A phenylalanine on a surface helix sat in the middle of the binding site, with a strand to one side and charged residues nearby. It belonged to the target, tRNA(Phe) 7-((3-amino-3-carboxypropyl)-4-demethylwyosine(37)-N(4))-methyltransferase from Ignicoccus.

Target sequence: MKEDIEIGYMDRDIIDLIEKFFRLPYAFTKSSCSGRIVAIDAQYPWSREGRIIFKVHRPMEISELEQVLNRPITERLWINVMGPIIHAVAKDFDAAMKIIKMAREAGFKHSGILSVNEEGWVVELTTGVRANVLAKVGNEVVLDVSKLDQVLKVLNEVLLEGKKKLQLLERKIESEIQEVKGSSELASSSA

Starting minibinder, 63 residues: PSEAERRLEELLEILQRKADEAAEEDGDEFEAERYLQFKEQAEMQAKWNGPEDAVELIEKFLQ

Predicted starting complex, target first:
């Protein structure tokens, strides 16, 4: 039963972002996620103490949703879709603001500075991409099972919208990498 | 150890040396931390996705 439900920690979609982000000389990433779909047994969809039953960083399959619905739970079953979240550290304020600007232009409109500490300027880059669906109350399925395909299709579309924003951010970072290289070459050309 | 695991060990050592050089020779604490954090990210990718993905990640970074 536990073997039939994937609890995936593999986030291959974030690898390209990490590679590009670290090529900026003024920043690095810490924890980051390209987006995920999570089935959680919890009172509220934001509950930190909820039990994760299913988690993937890719579109969910109908068979997986069906298996999750069949799992016994204790409180409520929520199907949560979350967009990408990037935690980064910038060398200084100007670097933090450049990163936030690139992120906001890529659709990470809820991005900002979280704190300043000895590591540098900690920024959080996040989108408004999310969905929360109530599927069960106790062990009663309250989601219309005749429409599971339609529900899943939309949840997967939400996930993929977040992935598109991440790809756009990657492209903006690529452009910044080239600009930084150009500026460095001009600075070193003076006699 | 596999070929990928051996290569990964070599690349992680290179990252450590670059961090050490940044801190000790250049006095650049931020750059040193940047290399160490990248090393940690590559180690996590090796654990989650396998050593081949981590090798590819580091090799692209060092290009």

All structures were computer models, and all effects on binding were predicted from them, not measured. The binder faced the target with its second and third helices. Each candidate was made from the current lead, the best design up to that point.

Candidate 1 carried F61A, in helix 3, where the binder's phenylalanine had rested against target F22. Checked in silico, it looked like a binder upgrade. The alanine still touched F22, while binder Y35 now reached F22 and binder F38 reached target I18. Binder R34 lost a hydrogen bond to the target L24 backbone, and binder Q37 left F22. The smaller side chain probably gave helix 2 room to settle against the target helix. This became the current lead.

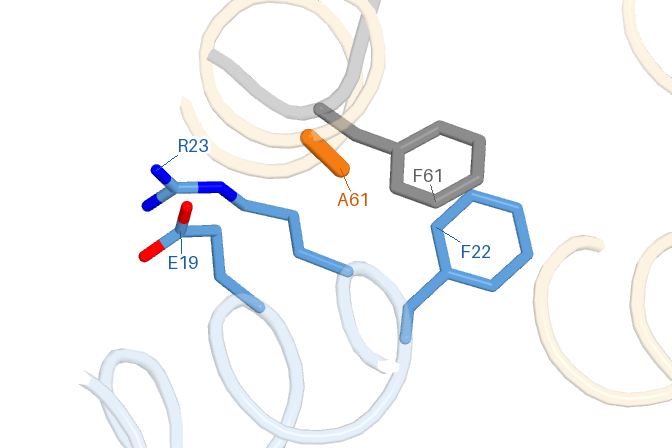
F61A beside target E19, F22 and R23, with the old side chain gray, the new one orange and target residues blue. In every panel, a dashed line is a polar contact in that particular model; some don't hold up in repeat predictions, and the text doesn't count them.

Candidate 2 was Q41E+L57M+A61F. Binder Q41 had touched target I18 and hydrogen-bonded to T29, including its backbone; binder L57 had lain against target I15, I18 and E19, and A61 against target F22. The variant was predicted to leave the binder far less able to bind. E41 kept only I18, M57 lost I18, and the contacts gained by binder Y35 and F38 vanished, as did that of R34 with target A27. Glutamate cannot donate hydrogen bonds as glutamine does, and the restored ring may have crowded the interface, but the effects could not be separated. The lead stood.

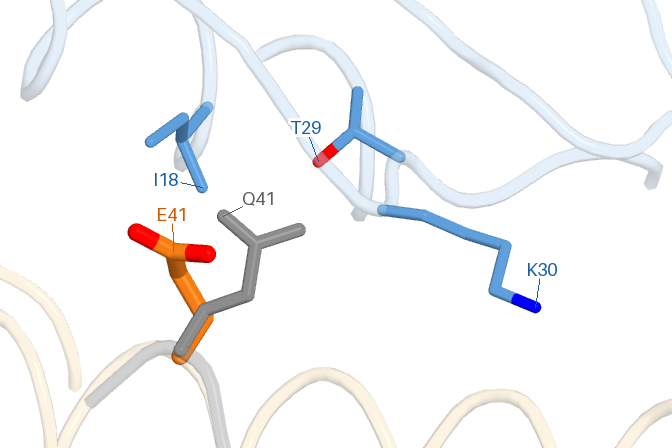
Q41E with target I18, T29 and K30.

Candidate 3 made the replacement R34L in helix 2. The arginine had hydrogen-bonded to the backbone of target F22 and lain along F22, P25, A27 and F28. In the model, R34L seemed to hurt binding badly, and it was dropped. The variant could not be placed reliably on the target, so its contacts were unknown. A short, purely hydrophobic side chain presumably could not stand in for one that reached a backbone carbonyl.

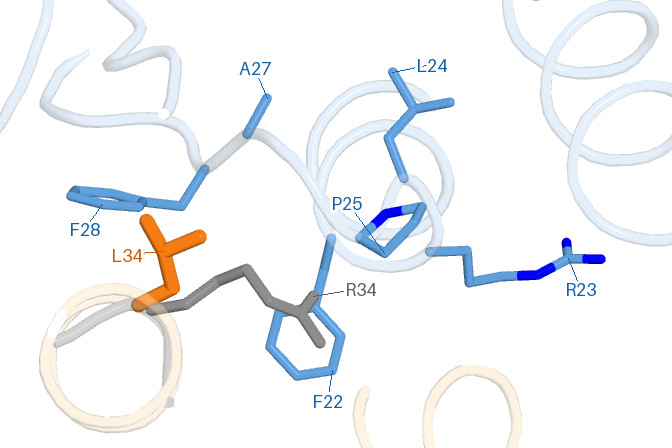
R34L, overlaid on the earlier design's pose, with target F22, L24, P25, A27 and F28.

Candidate 4 was F30L, also in helix 2, where the ring had nestled among target Y26, A27, F28, A90 and K91. Predicted affinity for the target was logged as much worsened. Leucine touched only K91, suggesting that it took a broad, flat ring to span this patch of strands and loops. The lead kept F30.

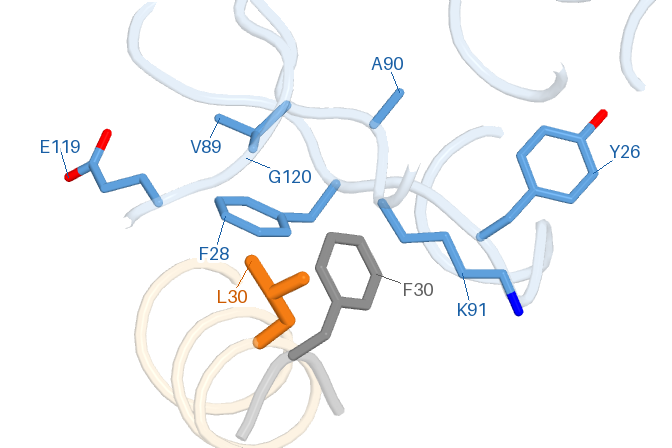
F30L among target Y26, F28, V89, A90 and K91.

Candidate 5, D53E, lengthened a helix 3 aspartate that had formed a salt bridge with target R12 and touched target I15. It seemed to leave computed affinity about where it was. Glutamate kept the bridge and lost I15, so charge probably mattered more here than length. The replacement was not carried forward.

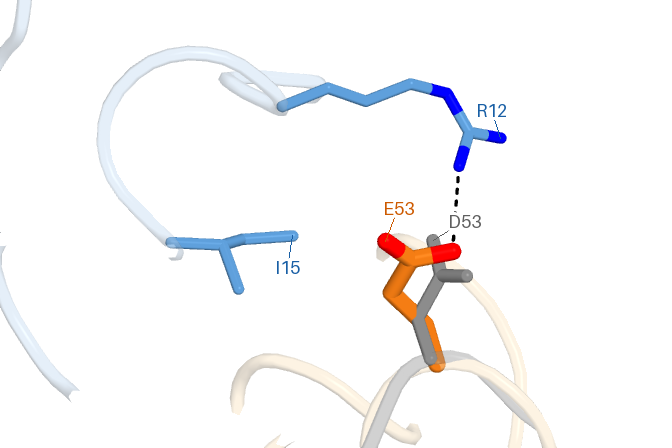
D53E with target R12 and I15.

Candidate 6 combined R34K+Q37D+A61M. Binder R34 had held the target F22 backbone and touched P25, A27 and F28; binder Q37 had met target F28, and A61 target F22. What the combination produced in the model was much weaker binding. Yet K34 hydrogen-bonded to the backbone of target F22, L24 and A27, D37 gained a salt bridge to target K30, and binder K60 gained one to target D16. M61 still touched F22. These gains did not explain the result. Lysine's lost packing against P25 and A27, or the extra bulk at binder position 61, might have outweighed them. None of the three was kept.

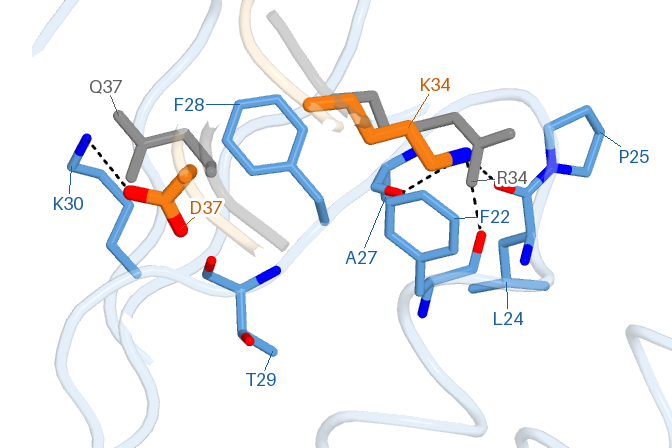
R34K+Q37D with target F22, L24, A27, F28 and K30.

Candidate 7 was K60R, at a helix 3 lysine that had leaned on target E19. On an in silico check, it looked like an upgrade. Arginine kept that contact and added a salt bridge to target D16, probably because its longer reach and broad charged group suited the two acids, a helical turn apart. The current lead became F61A+K60R.

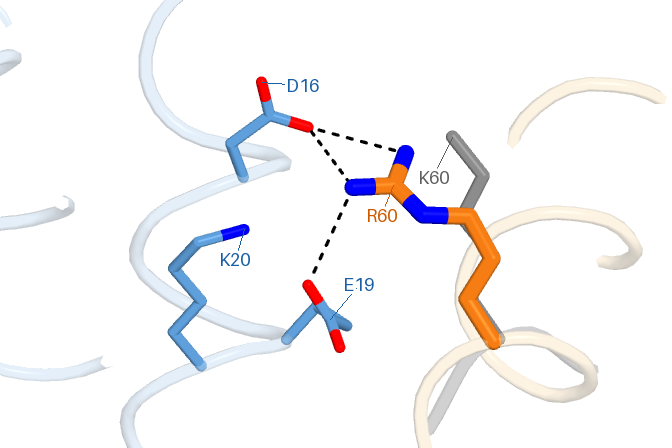
K60R with target D16, E19 and K20.

Candidate 8, N49M, replaced a helix 2 asparagine that had touched target R12 and hydrogen-bonded to it through its own backbone. The variant was expected to leave the binder about as able to bind as before. Methionine lay against target M10, R12 and I15, but the hydrogen bond was gone, perhaps an even trade. The lead retained N49.

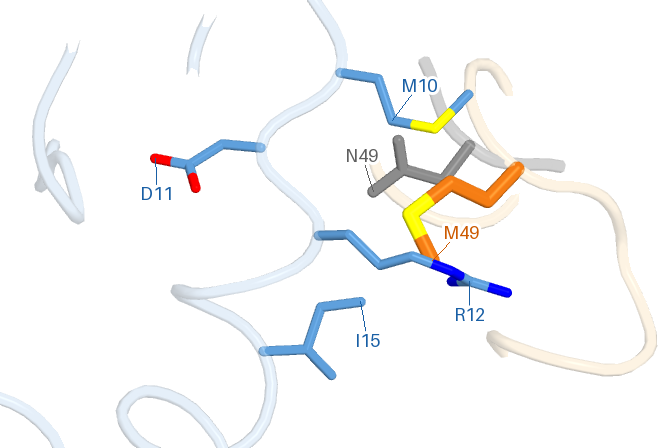
N49M with target M10, D11, R12 and I15.

Candidate 9 was R60Q, at the arginine that had bridged to target D16 and touched E19. By computation, it seemed to hurt binding. Glutamine still touched E19 but, being neutral, made no salt bridge, which supported the idea that this acidic patch rewarded a well-placed positive charge. R60 stayed.

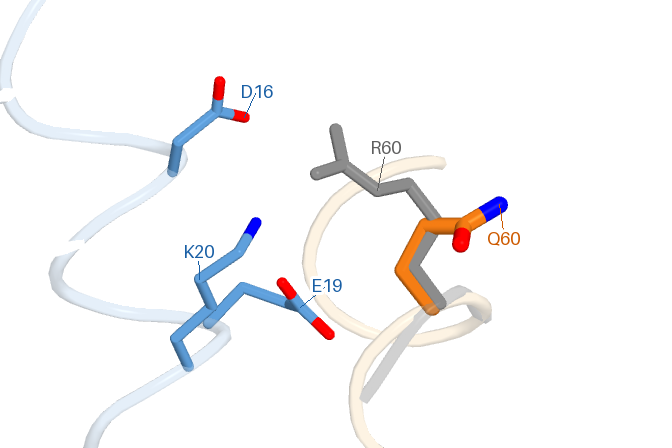
R60Q with target D16, E19 and K20.

Candidate 10 introduced Q45D in helix 2, where glutamine had rested on target I15. Modelled affinity was logged as roughly maintained. Aspartate touched I15 too, so the contact apparently needed neither the amide nor its length. The lead was unchanged.

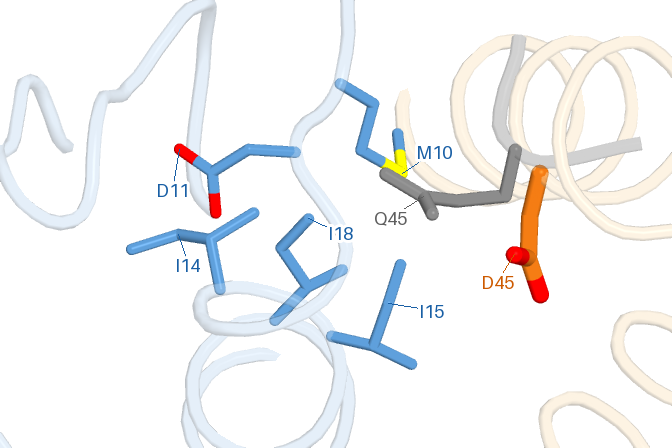
Q45D with target M10, D11, I15 and I18.

Candidate 11 was E33R+A42M+Q45D, all in helix 2. Binder E33 had touched target F28 while sitting near the like charge of target E119; binder A42 had made no steady contact, and Q45 had met target I15. The set appeared to leave predicted affinity higher. R33 lay against both F28 and E119, M42 only grazed target I18, and D45 stayed on I15. Binder F38 also reached target E19, while binder R60 came near the positive target R23. Relief of the repulsion with E119 was a plausible reason, although E33R and A42M were never tested separately. All three replacements entered the current lead.

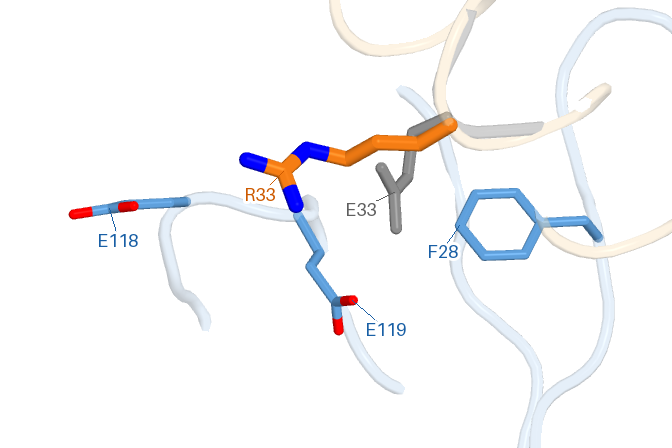
E33R with target F28, E118 and E119.

Candidate 12 tried A61F alone, at the alanine touching target F22. What it produced was far weaker predicted binding. The ring touched target F22 and R23, and some contacts appeared elsewhere, but binder R34, Y35 and F38 lost their packing against target A27, F22 and I18, respectively. The same losses had occurred in candidate 2, strengthening the inference that bulk here disturbed the seating of helix 2. Alanine was retained.

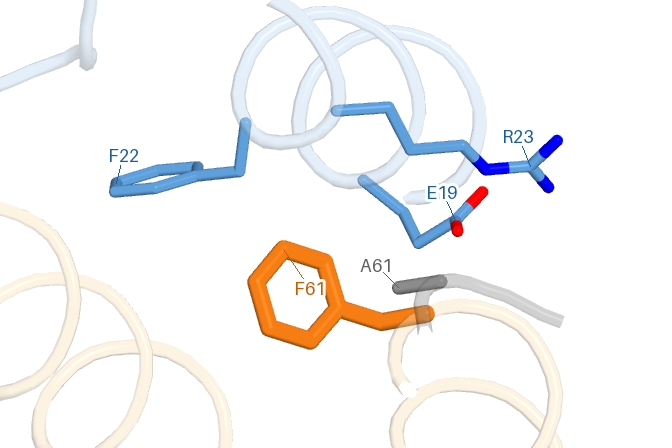
A61F with target E19, F22 and R23.

Candidate 13 repeated F30L on the newer lead, where the ring had contacted target Y26, A27, F28, V89, A90 and K91. Checked in silico, it looked like a binder downgrade, and it was set aside. Leucine held only F28 and K91. The penalty was milder than in candidate 4, possibly because the F28 contact survived, but most of the patch was again left uncovered.

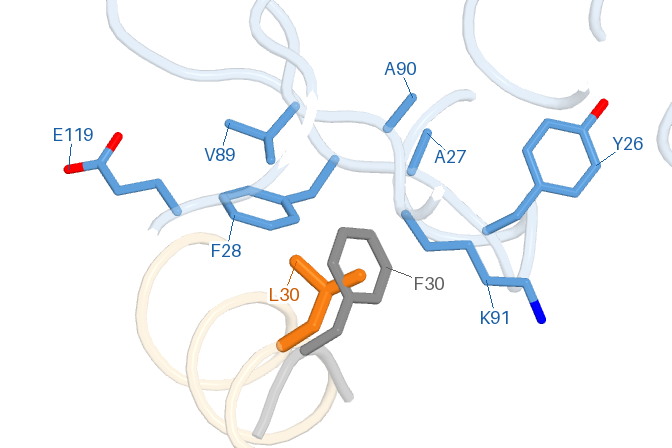
F30L with target Y26, A27, F28, V89, A90 and K91.

Candidate 14 was F30L+Y35F+Q41E. Binder F30 had covered that same patch, Y35 had touched target F22, and Q41 had met target I18 and hydrogen-bonded to T29. The variant was computed to leave the binder much less able to bind. L30 kept only target K91, F35 stayed on F22, and E41 lost the bonds to T29. The losses at binder positions 30 and 41 could both have contributed. The lead did not change.

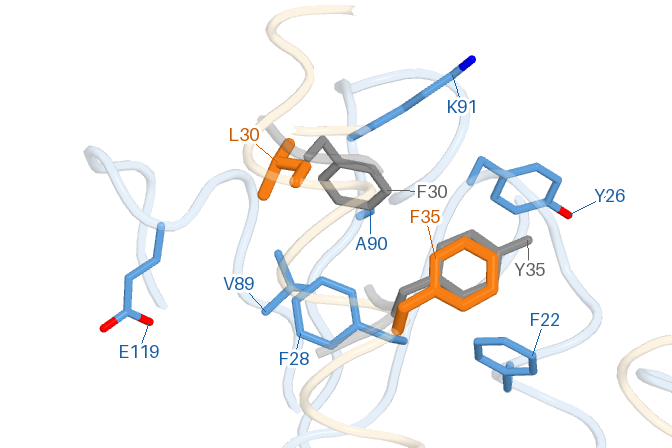
F30L+Y35F with target F22, Y26, F28 and K91.

Candidate 15, D45S, shortened the aspartate resting on target I15. It seemed not to matter for predicted binding. Serine just brushed target M10 and I15, and binder M44 picked up target Y9. With glutamine, aspartate and serine faring alike, the position appeared tolerant of different polar side chains. D45 remained.

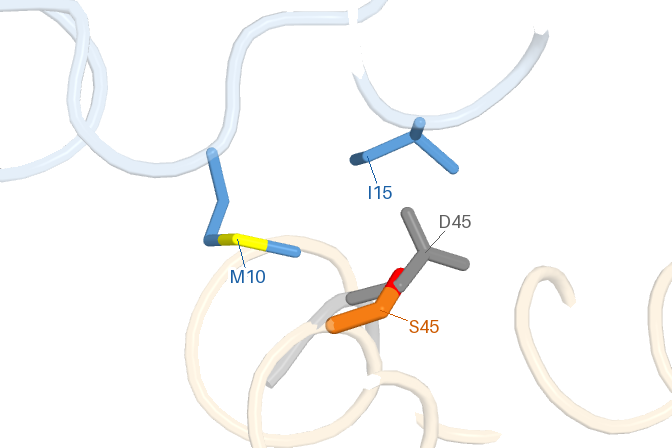
D45S with target M10 and I15.

Candidate 16 isolated Y35F, at the helix 2 tyrosine lying against target F22. Computed affinity was logged as essentially maintained. Phenylalanine made the same contact, so the hydroxyl was probably dispensable, and the decline in candidate 14 more likely came from its other replacements. The lead kept tyrosine.

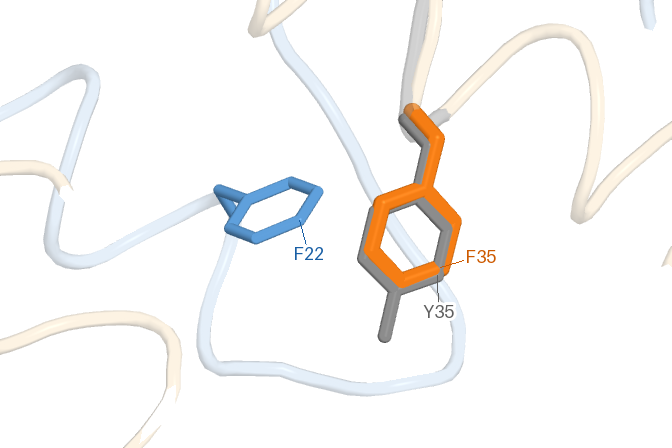
Y35F with target F22.

Candidate 17 was L57H, in helix 3, where leucine had touched target I15 and E19. It seemed to leave predicted affinity higher. Histidine preserved both contacts and added a hydrogen bond to target D16. Elsewhere, binder N49 reached target M10, binder F38 left target E19, and binder R60 was no longer close to target R23. A ring able both to pack and to hydrogen-bond probably suited this border between hydrophobic and acidic surface. The replacement was kept.

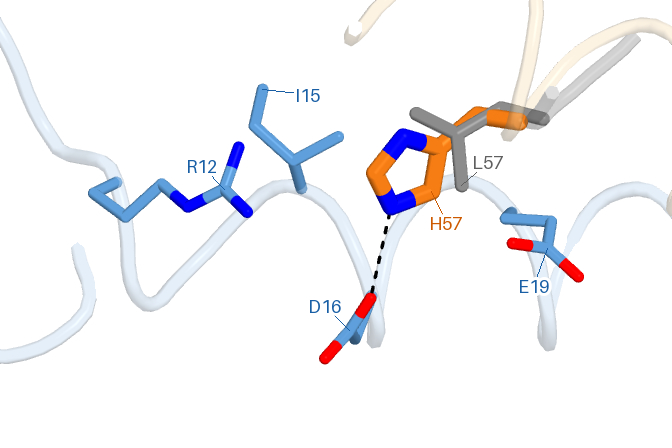
L57H with target R12, I15, D16 and E19.

Candidate 17 was the best design overall. It carried E33R+A42M+Q45D+L57H+K60R+F61A, had a confidently modelled interface, and was predicted to bind far better than the starting design.

Final sequence: PSEAERRLEELLEILQRKADEAAEEDGDEFEARRYLQFKEQMEMDAKWNGPEDAVEHIERALQ

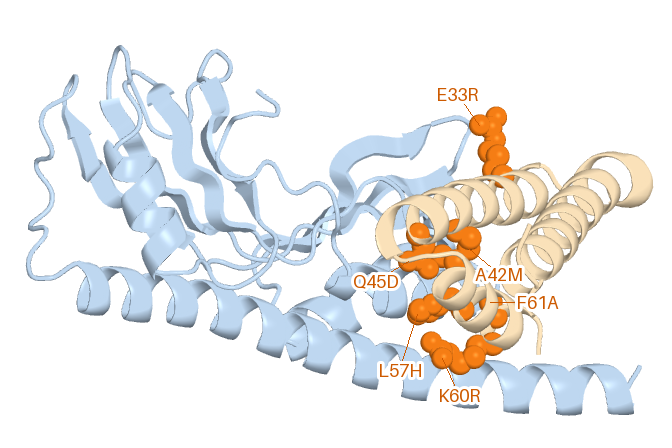
The final complex, with the target pale blue, the binder pale orange and the side chains that differ from the start as orange spheres.

The predictions favored a binder whose helix 2 carried the core of the interface. That meant phenylalanine at position 30, spanning target Y26 to F28 and V89 to K91, and arginine at 34, reaching the target backbone at F22 and L24. Aromatic rings at binder 35 and 38 covered target F22, with tyrosine or phenylalanine serving at 35. Glutamine at binder 41, bonded to target T29, and arginine at binder 33, beside target E119, also appeared preferable, though only on evidence from combined replacements.

On helix 3, the predictions favored an acid at 53 for target R12, histidine at 57 and arginine at 60 for target D16 and E19, and a small alanine at 61. Back on helix 2, positions 45 and 49 tolerated the replacements tried. The changes to avoid in the binder were leucine at 30 or 34, neutral glutamine at 60, probably glutamate at 41, and a bulky side chain at 61, even one that added contacts of its own.